Reshaping a minibinder for a DUF3467 domain-containing protein

The surface this binder covers has three parts: a beta sheet with an exposed edge, the proline-rich and glycine-rich loops beside it, and a short helix. They belong to a DUF3467 domain-containing protein from a Dehalococcoidia bacterium.

Target sequence: MPEEKEIPEVYSDQFMISGGPYGVLMNLNKSPVEPGPGKVPSTVARVWMSYEHAKMVAFMLCRHIKKMESDGGISFPVPSKVLSSLGIGLEDWEAFWKSPPEFRG

Starting binder, 91 residues: MKEELDIIIFMNSGDEHGFLFASSAKITVDENLDETLDKQIEEWKEKVREEFKEVVPDELSEEDKEYYLEQVLAMAEQAKEIVYEWKEELQ

A model of the two together, with the target as the first chain:
């Protein structure tokens, strides 16, 4: 085995998440390299996670993003129509993202 | 025997335009999947077409709008493969 095993680096600008009774599948997709008629996204990775694992990934990612917005004084907005297509209420969205990951009085 | 899969698609168009698209569907998986999946996906594609119109920037050319629409519709079509992947894992 002369070739070393490398960790793939993937670029992803589209994804699909599906959840069933036992866990979560995340398909990481990439836009076509050359745009054009009939060109479709390719799946570059599939990541299977238990719900417990996915829960921790989601929490840690949310924690990092909340810190970036809070400490940097910046915002990563999502349009309300995108939220509504997912059934997410604006009040719930704002409450989730404005709460600190940990709160100290 | 009868399961529902929650499937979400998400696209970021890139930095220069900065628009986002998302859609979700619940896909029923049961013993009749081979007969019902195409209809469920076509219904989701129609929902995607409606949702896309609400978020796509008006300033994009019609060609670019169709390009991005094709991307999100292709993801909804790819869900057929994902549904069967889940069915296999449930076995």

The binder's first strand pairs with the target's edge through backbone hydrogen bonds to Asp13, Phe15, Ile17 and Gly19. Its second strand and first helix meet the target's helix, while its second helix lies across the sheet and loops.

All structures and effects on binding described here come from computation, not from experiment. Each variant is made from the incumbent, the best design so far, and its changes are kept only if it ranks better. Changes always refer to binder residues.

What does E85K do in the second helix, where the binder's Glu85 forms a salt bridge with target Arg46?

Result: Predicted affinity is about the same, and the incumbent stays. Lys85 gives up the salt bridge and rests against target Trp48, which suggests that the charge pair is worth little or that the new contact offsets its loss.

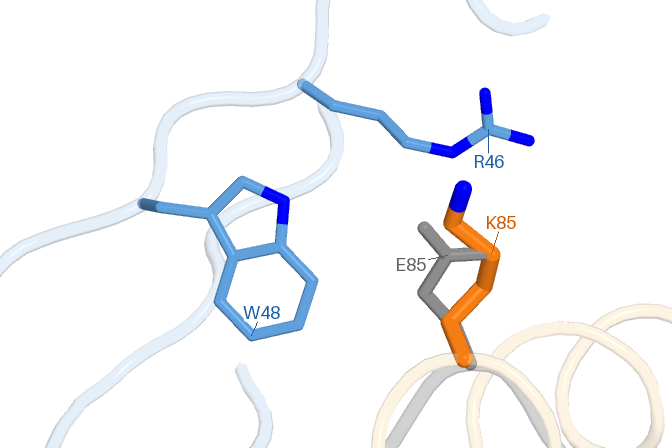
E85K beside target Arg46 and Trp48, with the old side chain gray, the new one orange and target residues blue. Only one of the repeated predictions is pictured each time, with dashes for its possible hydrogen bonds; some don't hold up in repeat predictions, and the text doesn't count them.

What follows from I7S, E54Q and E89R? The binder's Ile7 touches target Ser18, Glu54 pairs with target Lys81, and Glu89 lies against target Trp48.

Result: The variant ranks level with the incumbent and is set aside. Ser7 hydrogen bonds to target Ser18, Gln54 makes a backbone hydrogen bond with target Lys81, and Arg89 still meets target Trp48. Each position keeps its partner, perhaps explaining the tie.

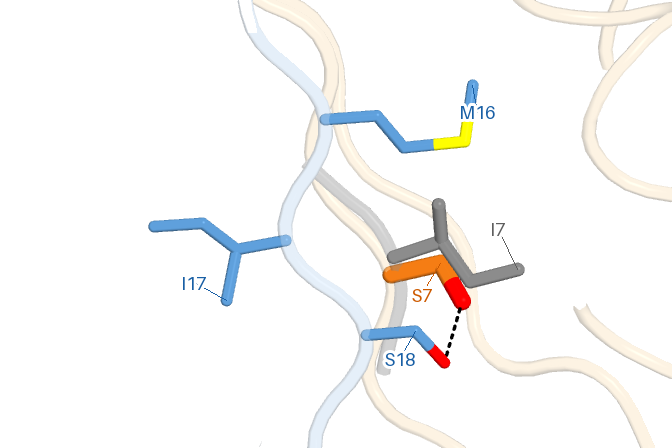
I7S with target Met16, Ile17 and Ser18.

How do N12E, S24A and I82V fare? In the binder, Asn12 pairs with the backbone of target Asp13, Ser24 grazes target Ser85 and Leu86, and Ile82 contacts target Met16 and Asn27.

Result: This variant ranks better and becomes the incumbent. Glu12 and Ala24 behave much as their predecessors do, and the smaller valine lets go of target Asn27. Target Met16 gains binder Ile7 and Ala79 as neighbours while losing Met75. That repacking may help, but no single change can be credited.

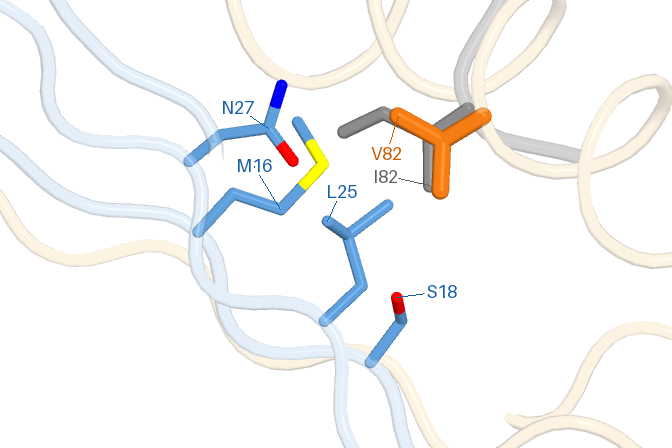
I82V with target Met16, Ser18, Leu25 and Asn27.

What happens with W86T? Trp86, on the binder's second helix, hydrogen bonds to target Ser18 and nestles among target Ser18, Gly19, Gly20, Gly23, Val24, Leu25 and Trp48.

Result: The change is predicted to impair binding. Thr86 only brushes target Ser18 and Trp48, and binder Gln78 loses its hydrogen bond to the backbone of target Pro41. Glycines leave room for a broad ring against the backbone, and threonine is probably too small to fill it.

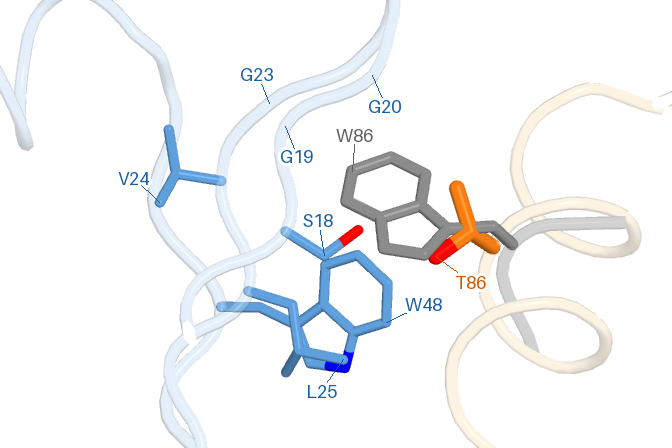
W86T with target Ser18, Gly19, Gly20, Gly23, Val24, Leu25 and Trp48.

What is the effect of I8L in the first strand, where binder Ile8 pairs with the backbone of target Ile17?

Result: The ranking hardly moves, so Ile8 stays. Leu8 keeps the pairing and adds contacts with target Phe15 and Leu86, which bring no evident benefit.

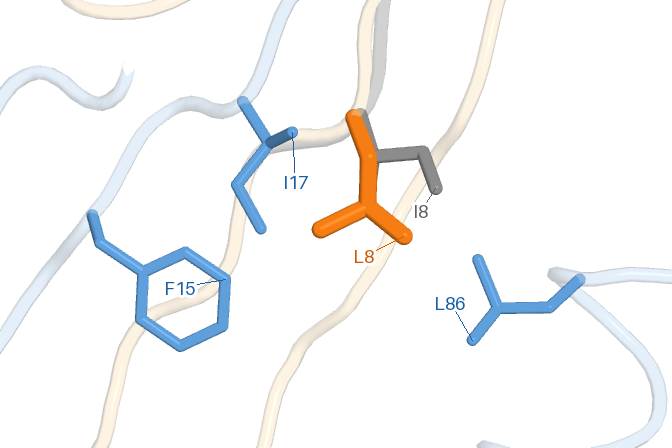
I8L with target Phe15, Ile17 and Leu86.

What do F10A, E81K and E85F do together? Binder Phe10 both pairs with and leans on target Phe15. Glu81 scarcely reaches target Arg46, while Glu85 forms a salt bridge with it and touches target Trp48.

Result: Predicted affinity decreases. Ala10 still meets target Phe15, Lys81 has no lasting contact, and Phe85 lies on target Leu25 and Trp48. Losing the ring at position 10 could be responsible, as could removing two acids near target Arg46.

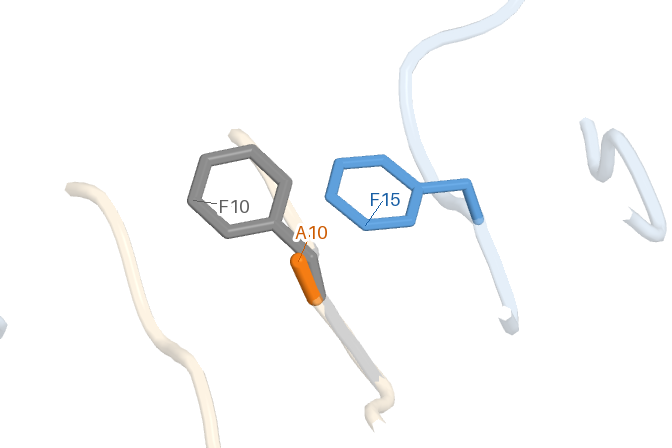
F10A with target Phe15.

How does the binder respond to F10I, V55F and A79M? The original residues touch target Phe15, Lys81 and Met16, respectively.

Result: The variant ranks far lower. Its position on the target cannot be modelled reliably, so there are no contacts to interpret. Crowding by two enlarged side chains is one possibility, and loss of the Phe10 ring another.

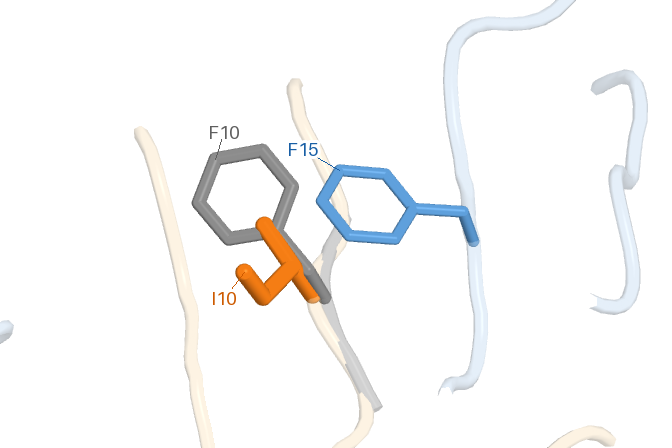
F10I with target Phe15.

What comes of I9F, at a first-strand position where binder Ile9 rests on target Met16?

Result: Predicted affinity increases, and Phe9 joins the incumbent. It keeps the contact with target Met16, while binder Met75 gains target Asn29 and Pro41, although binder Leu20 and Ala74 lose contacts. Aromatic rings sit well against methionine, and this one may also settle the neighbouring helix.

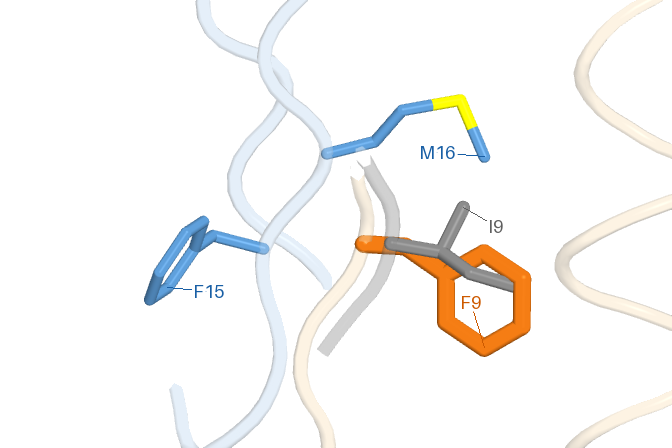
I9F with target Phe15 and Met16.

Where do M11R, A22G and V82I leave the design? Binder Met11 touches target Gln14, Ala22 touches target Leu86, and binder Val82 touches target Met16.

Result: Predicted binding is essentially unchanged, and none is kept. Arg11 stays on target Gln14, Gly22 makes a backbone hydrogen bond to target Ser85, and Ile82 regains target Asn27. Contacts lost by binder Ile7, Leu20 and Met75 may cancel the gains.

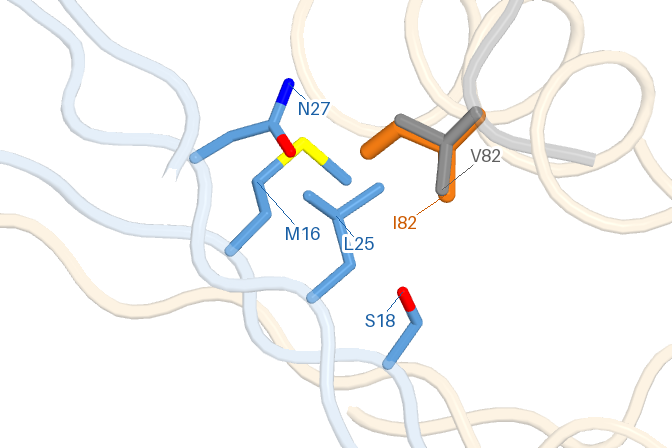
V82I with target Met16, Ser18, Leu25 and Asn27.

What about K53E, E85L and E89A? Binder Lys53 has no consistent target partner, Glu85 pairs with target Arg46, and both Glu85 and Glu89 touch target Trp48.

Result: The combination is predicted to improve binding, and all three changes carry forward. Leu85 lies against target Arg46 and Ala89 against target Trp48, while Glu53 remains away from the interface. Nonpolar side chains may suit the surroundings of that tryptophan better than acids do, though the contributions cannot be separated.

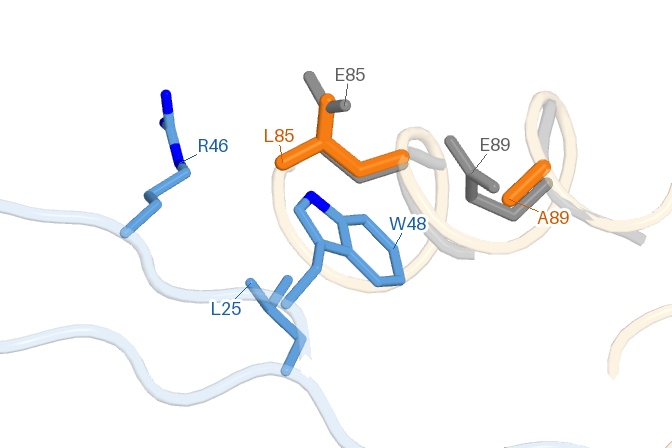
E85L and E89A with target Leu25, Arg46 and Trp48.

How do I8V, W86M and L90M compare with the incumbent? Binder Ile8 pairs with target Ile17, Trp86 fills the glycine-rich site beside target Ser18, and Leu90 covers target Pro21 and Tyr22.

Result: The variant ranks far worse. Val8 adds packing against target Ile17, and Met90 adds a backbone hydrogen bond with target Tyr22. Met86, however, loses target Gly20, Gly23 and Val24 and the hydrogen bond to Ser18. Given W86T, the missing tryptophan is the likeliest cause.

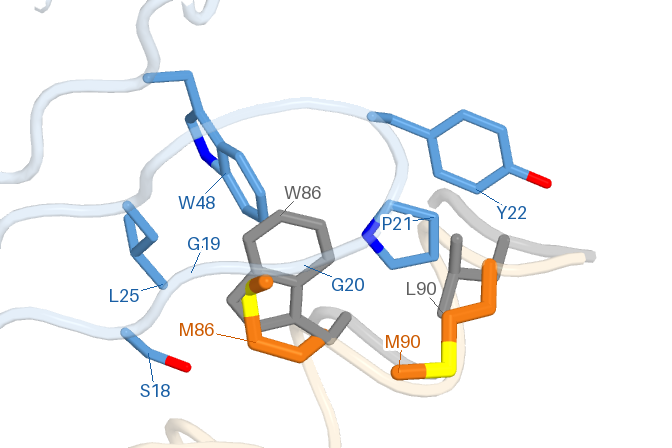
W86M and L90M with target Ser18, Gly19, Gly20, Pro21, Tyr22, Leu25 and Trp48.

What do A22V, V55I and Y67F bring? These binder positions currently touch target Leu86, Lys81 and Pro35, respectively.

Result: Together they rank lower. All three keep their partners, with Val22 also reaching target Val82 and Phe67 reaching target Pro32. Binder Gln71 trades its hydrogen bond to the backbone of target Lys39 for one to target Gln14. The contacts do not clearly explain the decline.

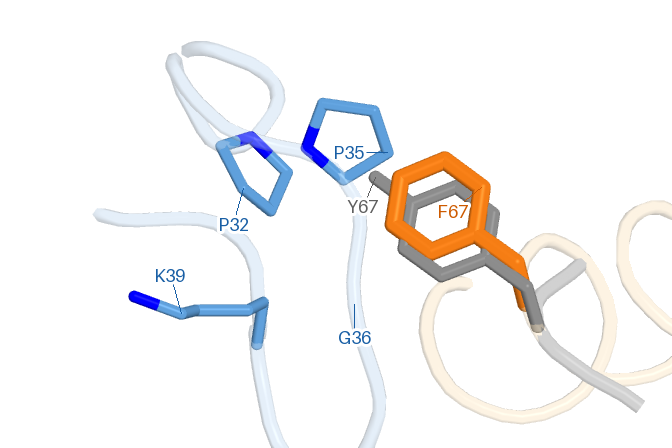
Y67F with target Pro32, Pro35, Gly36 and Lys39.

What happens under L5H, F10L and L85H? Binder Leu5 skims target Gly19 and Gly20, Phe10 sits on target Phe15, and Leu85 rests on target Arg46.

Result: Predicted affinity decreases sharply. His5 remains peripheral, Leu10 keeps target Phe15, and His85 touches target Leu25, Arg46 and Trp48, while binder Ala89 loses that tryptophan. A polar ring at position 85 may fit poorly, and leucine may be an inadequate substitute for Phe10.

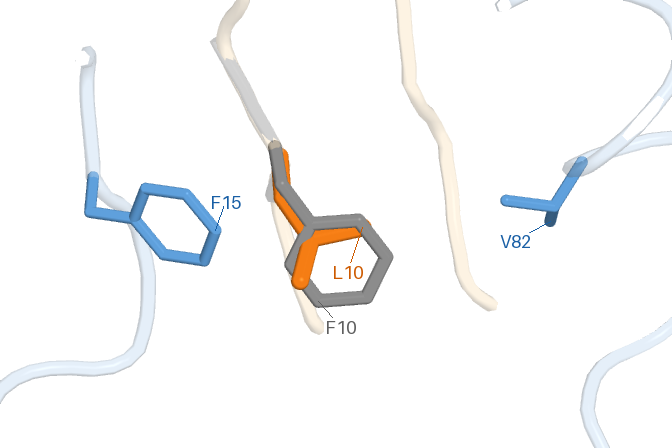
F10L with target Phe15 and Val82.

What does E54L do in the first helix, where binder Glu54 now makes only glancing contact with target Lys81?

Result: It ranks about the same, and Glu54 stays. Leu54 makes a backbone hydrogen bond with target Lys81. As with the variant containing E54Q, the acid appears dispensable here.

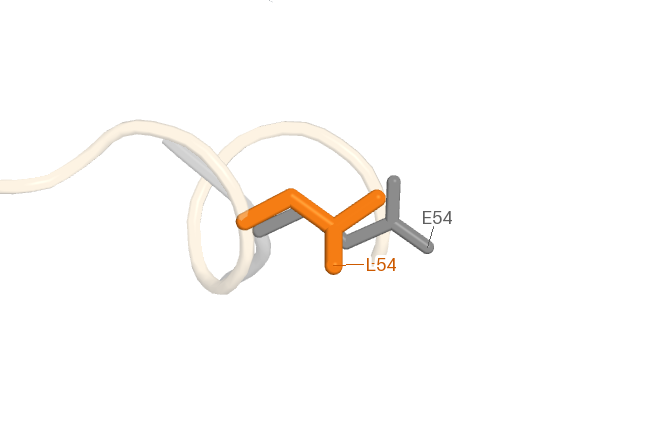
E54L, with no target residue near enough to be drawn.

How does L85D fare, replacing the binder leucine that lies against target Arg46?

Result: This change is predicted to impair binding. Asp85 forms a salt bridge with target Arg46, but binder Glu81 loses its own bridge to that residue. The design seems to swap one charge pair for another while giving up the leucine's nonpolar packing.

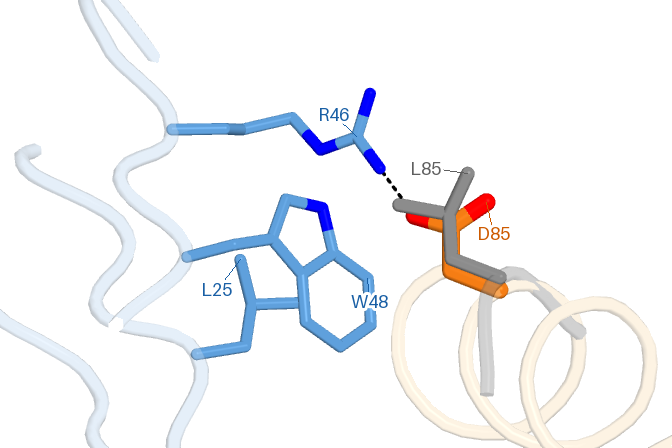
L85D with target Leu25, Arg46 and Trp48.

What is the effect of W86Y? Binder Trp86 spans the target from Ser18 and the adjoining glycines to Leu25 and Trp48.

Result: The variant ranks far lower. Tyr86 touches only target Gly20 and Pro21, with no hydrogen bond to Ser18, and binder Ala89 shifts from target Trp48 to Tyr22. An aromatic ring alone appears insufficient, and the site probably needs the shape and hydrogen bond geometry of tryptophan.

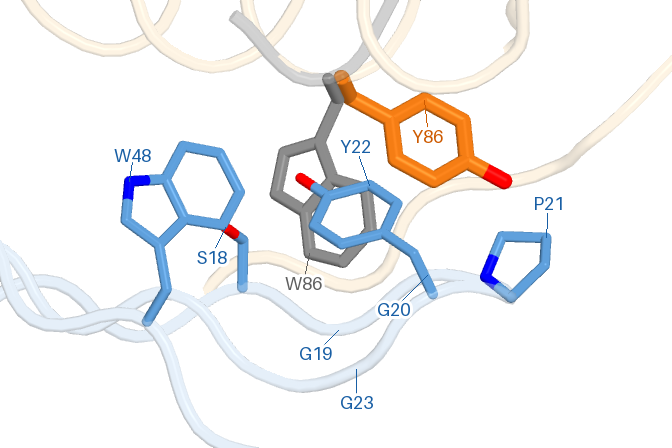
W86Y with target Ser18, Gly19, Gly20, Pro21, Tyr22, Gly23 and Trp48.

What follows from I7L, F9I and L20I in the binder's strands? Ile7 contacts target Met16 and Ser18, Phe9 contacts target Met16, and Leu20 contacts target Pro79.

Result: There is a large decrease in predicted affinity. Ile20 extends to target Val78 and Val82, but Leu7 loses target Met16 and binder Met75 loses target Asn29. Undoing the favorable I9F probably accounts for part of the drop.

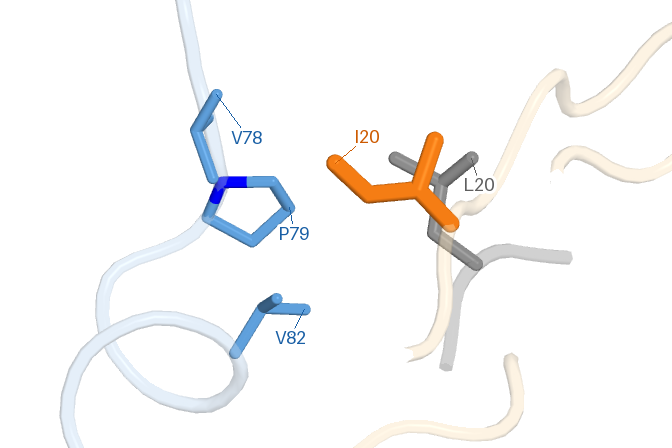
L20I with target Val78, Pro79 and Val82.

How do D6G, F21W and L85F perform? Binder Asp6 pairs with the backbone of target Gly19, Phe21 just reaches target Val82, and Leu85 lies on target Arg46.

Result: They are predicted to impair binding severely. Gly6 keeps the pairing, Trp21 remains marginal, and Phe85 leaves target Arg46 for Leu25 and Trp48. Glycine may loosen the strand, or the larger rings may fit badly, but the contacts do not single out a cause.

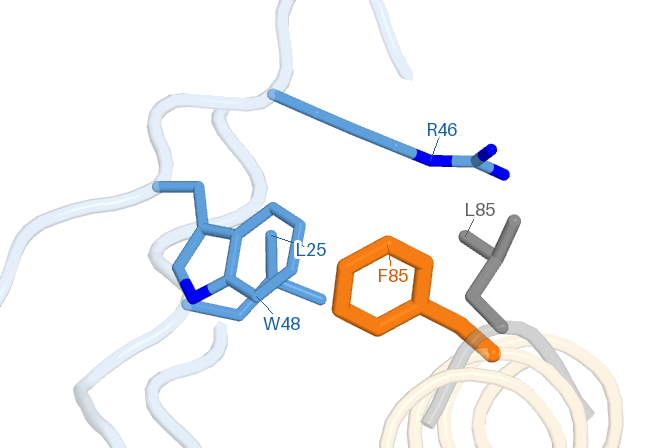
L85F with target Leu25, Arg46 and Trp48.

What comes of F10Q, Y67F and Q71Y? Binder Phe10 meets target Phe15 and Tyr67 meets target Pro35, while Gln71 touches target Pro32 and Pro41 and hydrogen bonds to the backbone of target Lys39.

Result: The variant ranks worse. Gln10 keeps target Phe15, Phe67 adds target Gly36, and Tyr71 spreads over the loop and hydrogen bonds to target Gln14. Binder Glu12 and Glu70, however, lose their hydrogen bonds to the backbones of target Asp13 and Gly38, which may outweigh the added packing.

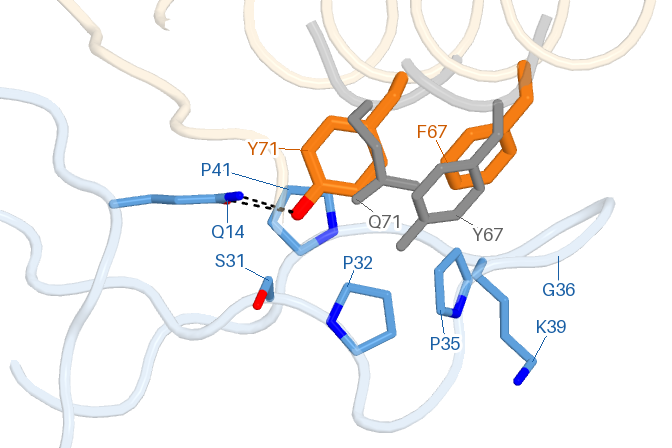
Q71Y and Y67F with target Gln14, Ser31, Pro32, Pro35, Gly36, Lys39 and Pro41.

The best design overall is the incumbent carrying I9F, N12E, S24A, K53E, I82V, E85L and E89A. It ranks far higher than the start, and its interface is predicted with confidence.

Final binder: MKEELDIIFFMESGDEHGFLFASAAKITVDENLDETLDKQIEEWKEKVREEFEEVVPDELSEEDKEYYLEQVLAMAEQAKEVVYLWKEALQ

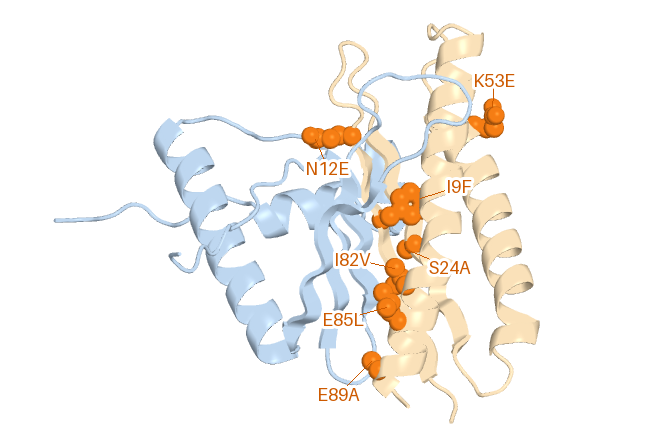
The final complex, with the target pale blue, the binder pale orange and side chains that differ from the start as orange spheres.

For this target, the predictions favor a binder strand that pairs with the sheet edge through positions 6, 8, 10 and 12, together with a helix that sets Trp86 beside target Ser18 and the glycine-rich turn. Threonine and tyrosine each rank below that tryptophan, as does the variant containing methionine. Phenylalanine is preferred to isoleucine at binder position 9, over target Met16. Phe10 also looks worth keeping against target Phe15, since every variant replacing it ranks lower, although each carries other changes too.

Near target Arg46 and Trp48, the favored arrangement is leucine at binder position 85 and alanine at 89, with Glu81 supplying the salt bridge. Aspartate at 85 is disfavored, and rings there appear only in lower-ranking combinations. The best design also keeps polar Glu70, Gln71 and Gln78 hydrogen bonded to the backbone of the target's long loop. Above all, the predictions argue against trading Trp86 or established hydrogen bonds for extra contacts elsewhere, because touching more of the target often fails to raise predicted affinity.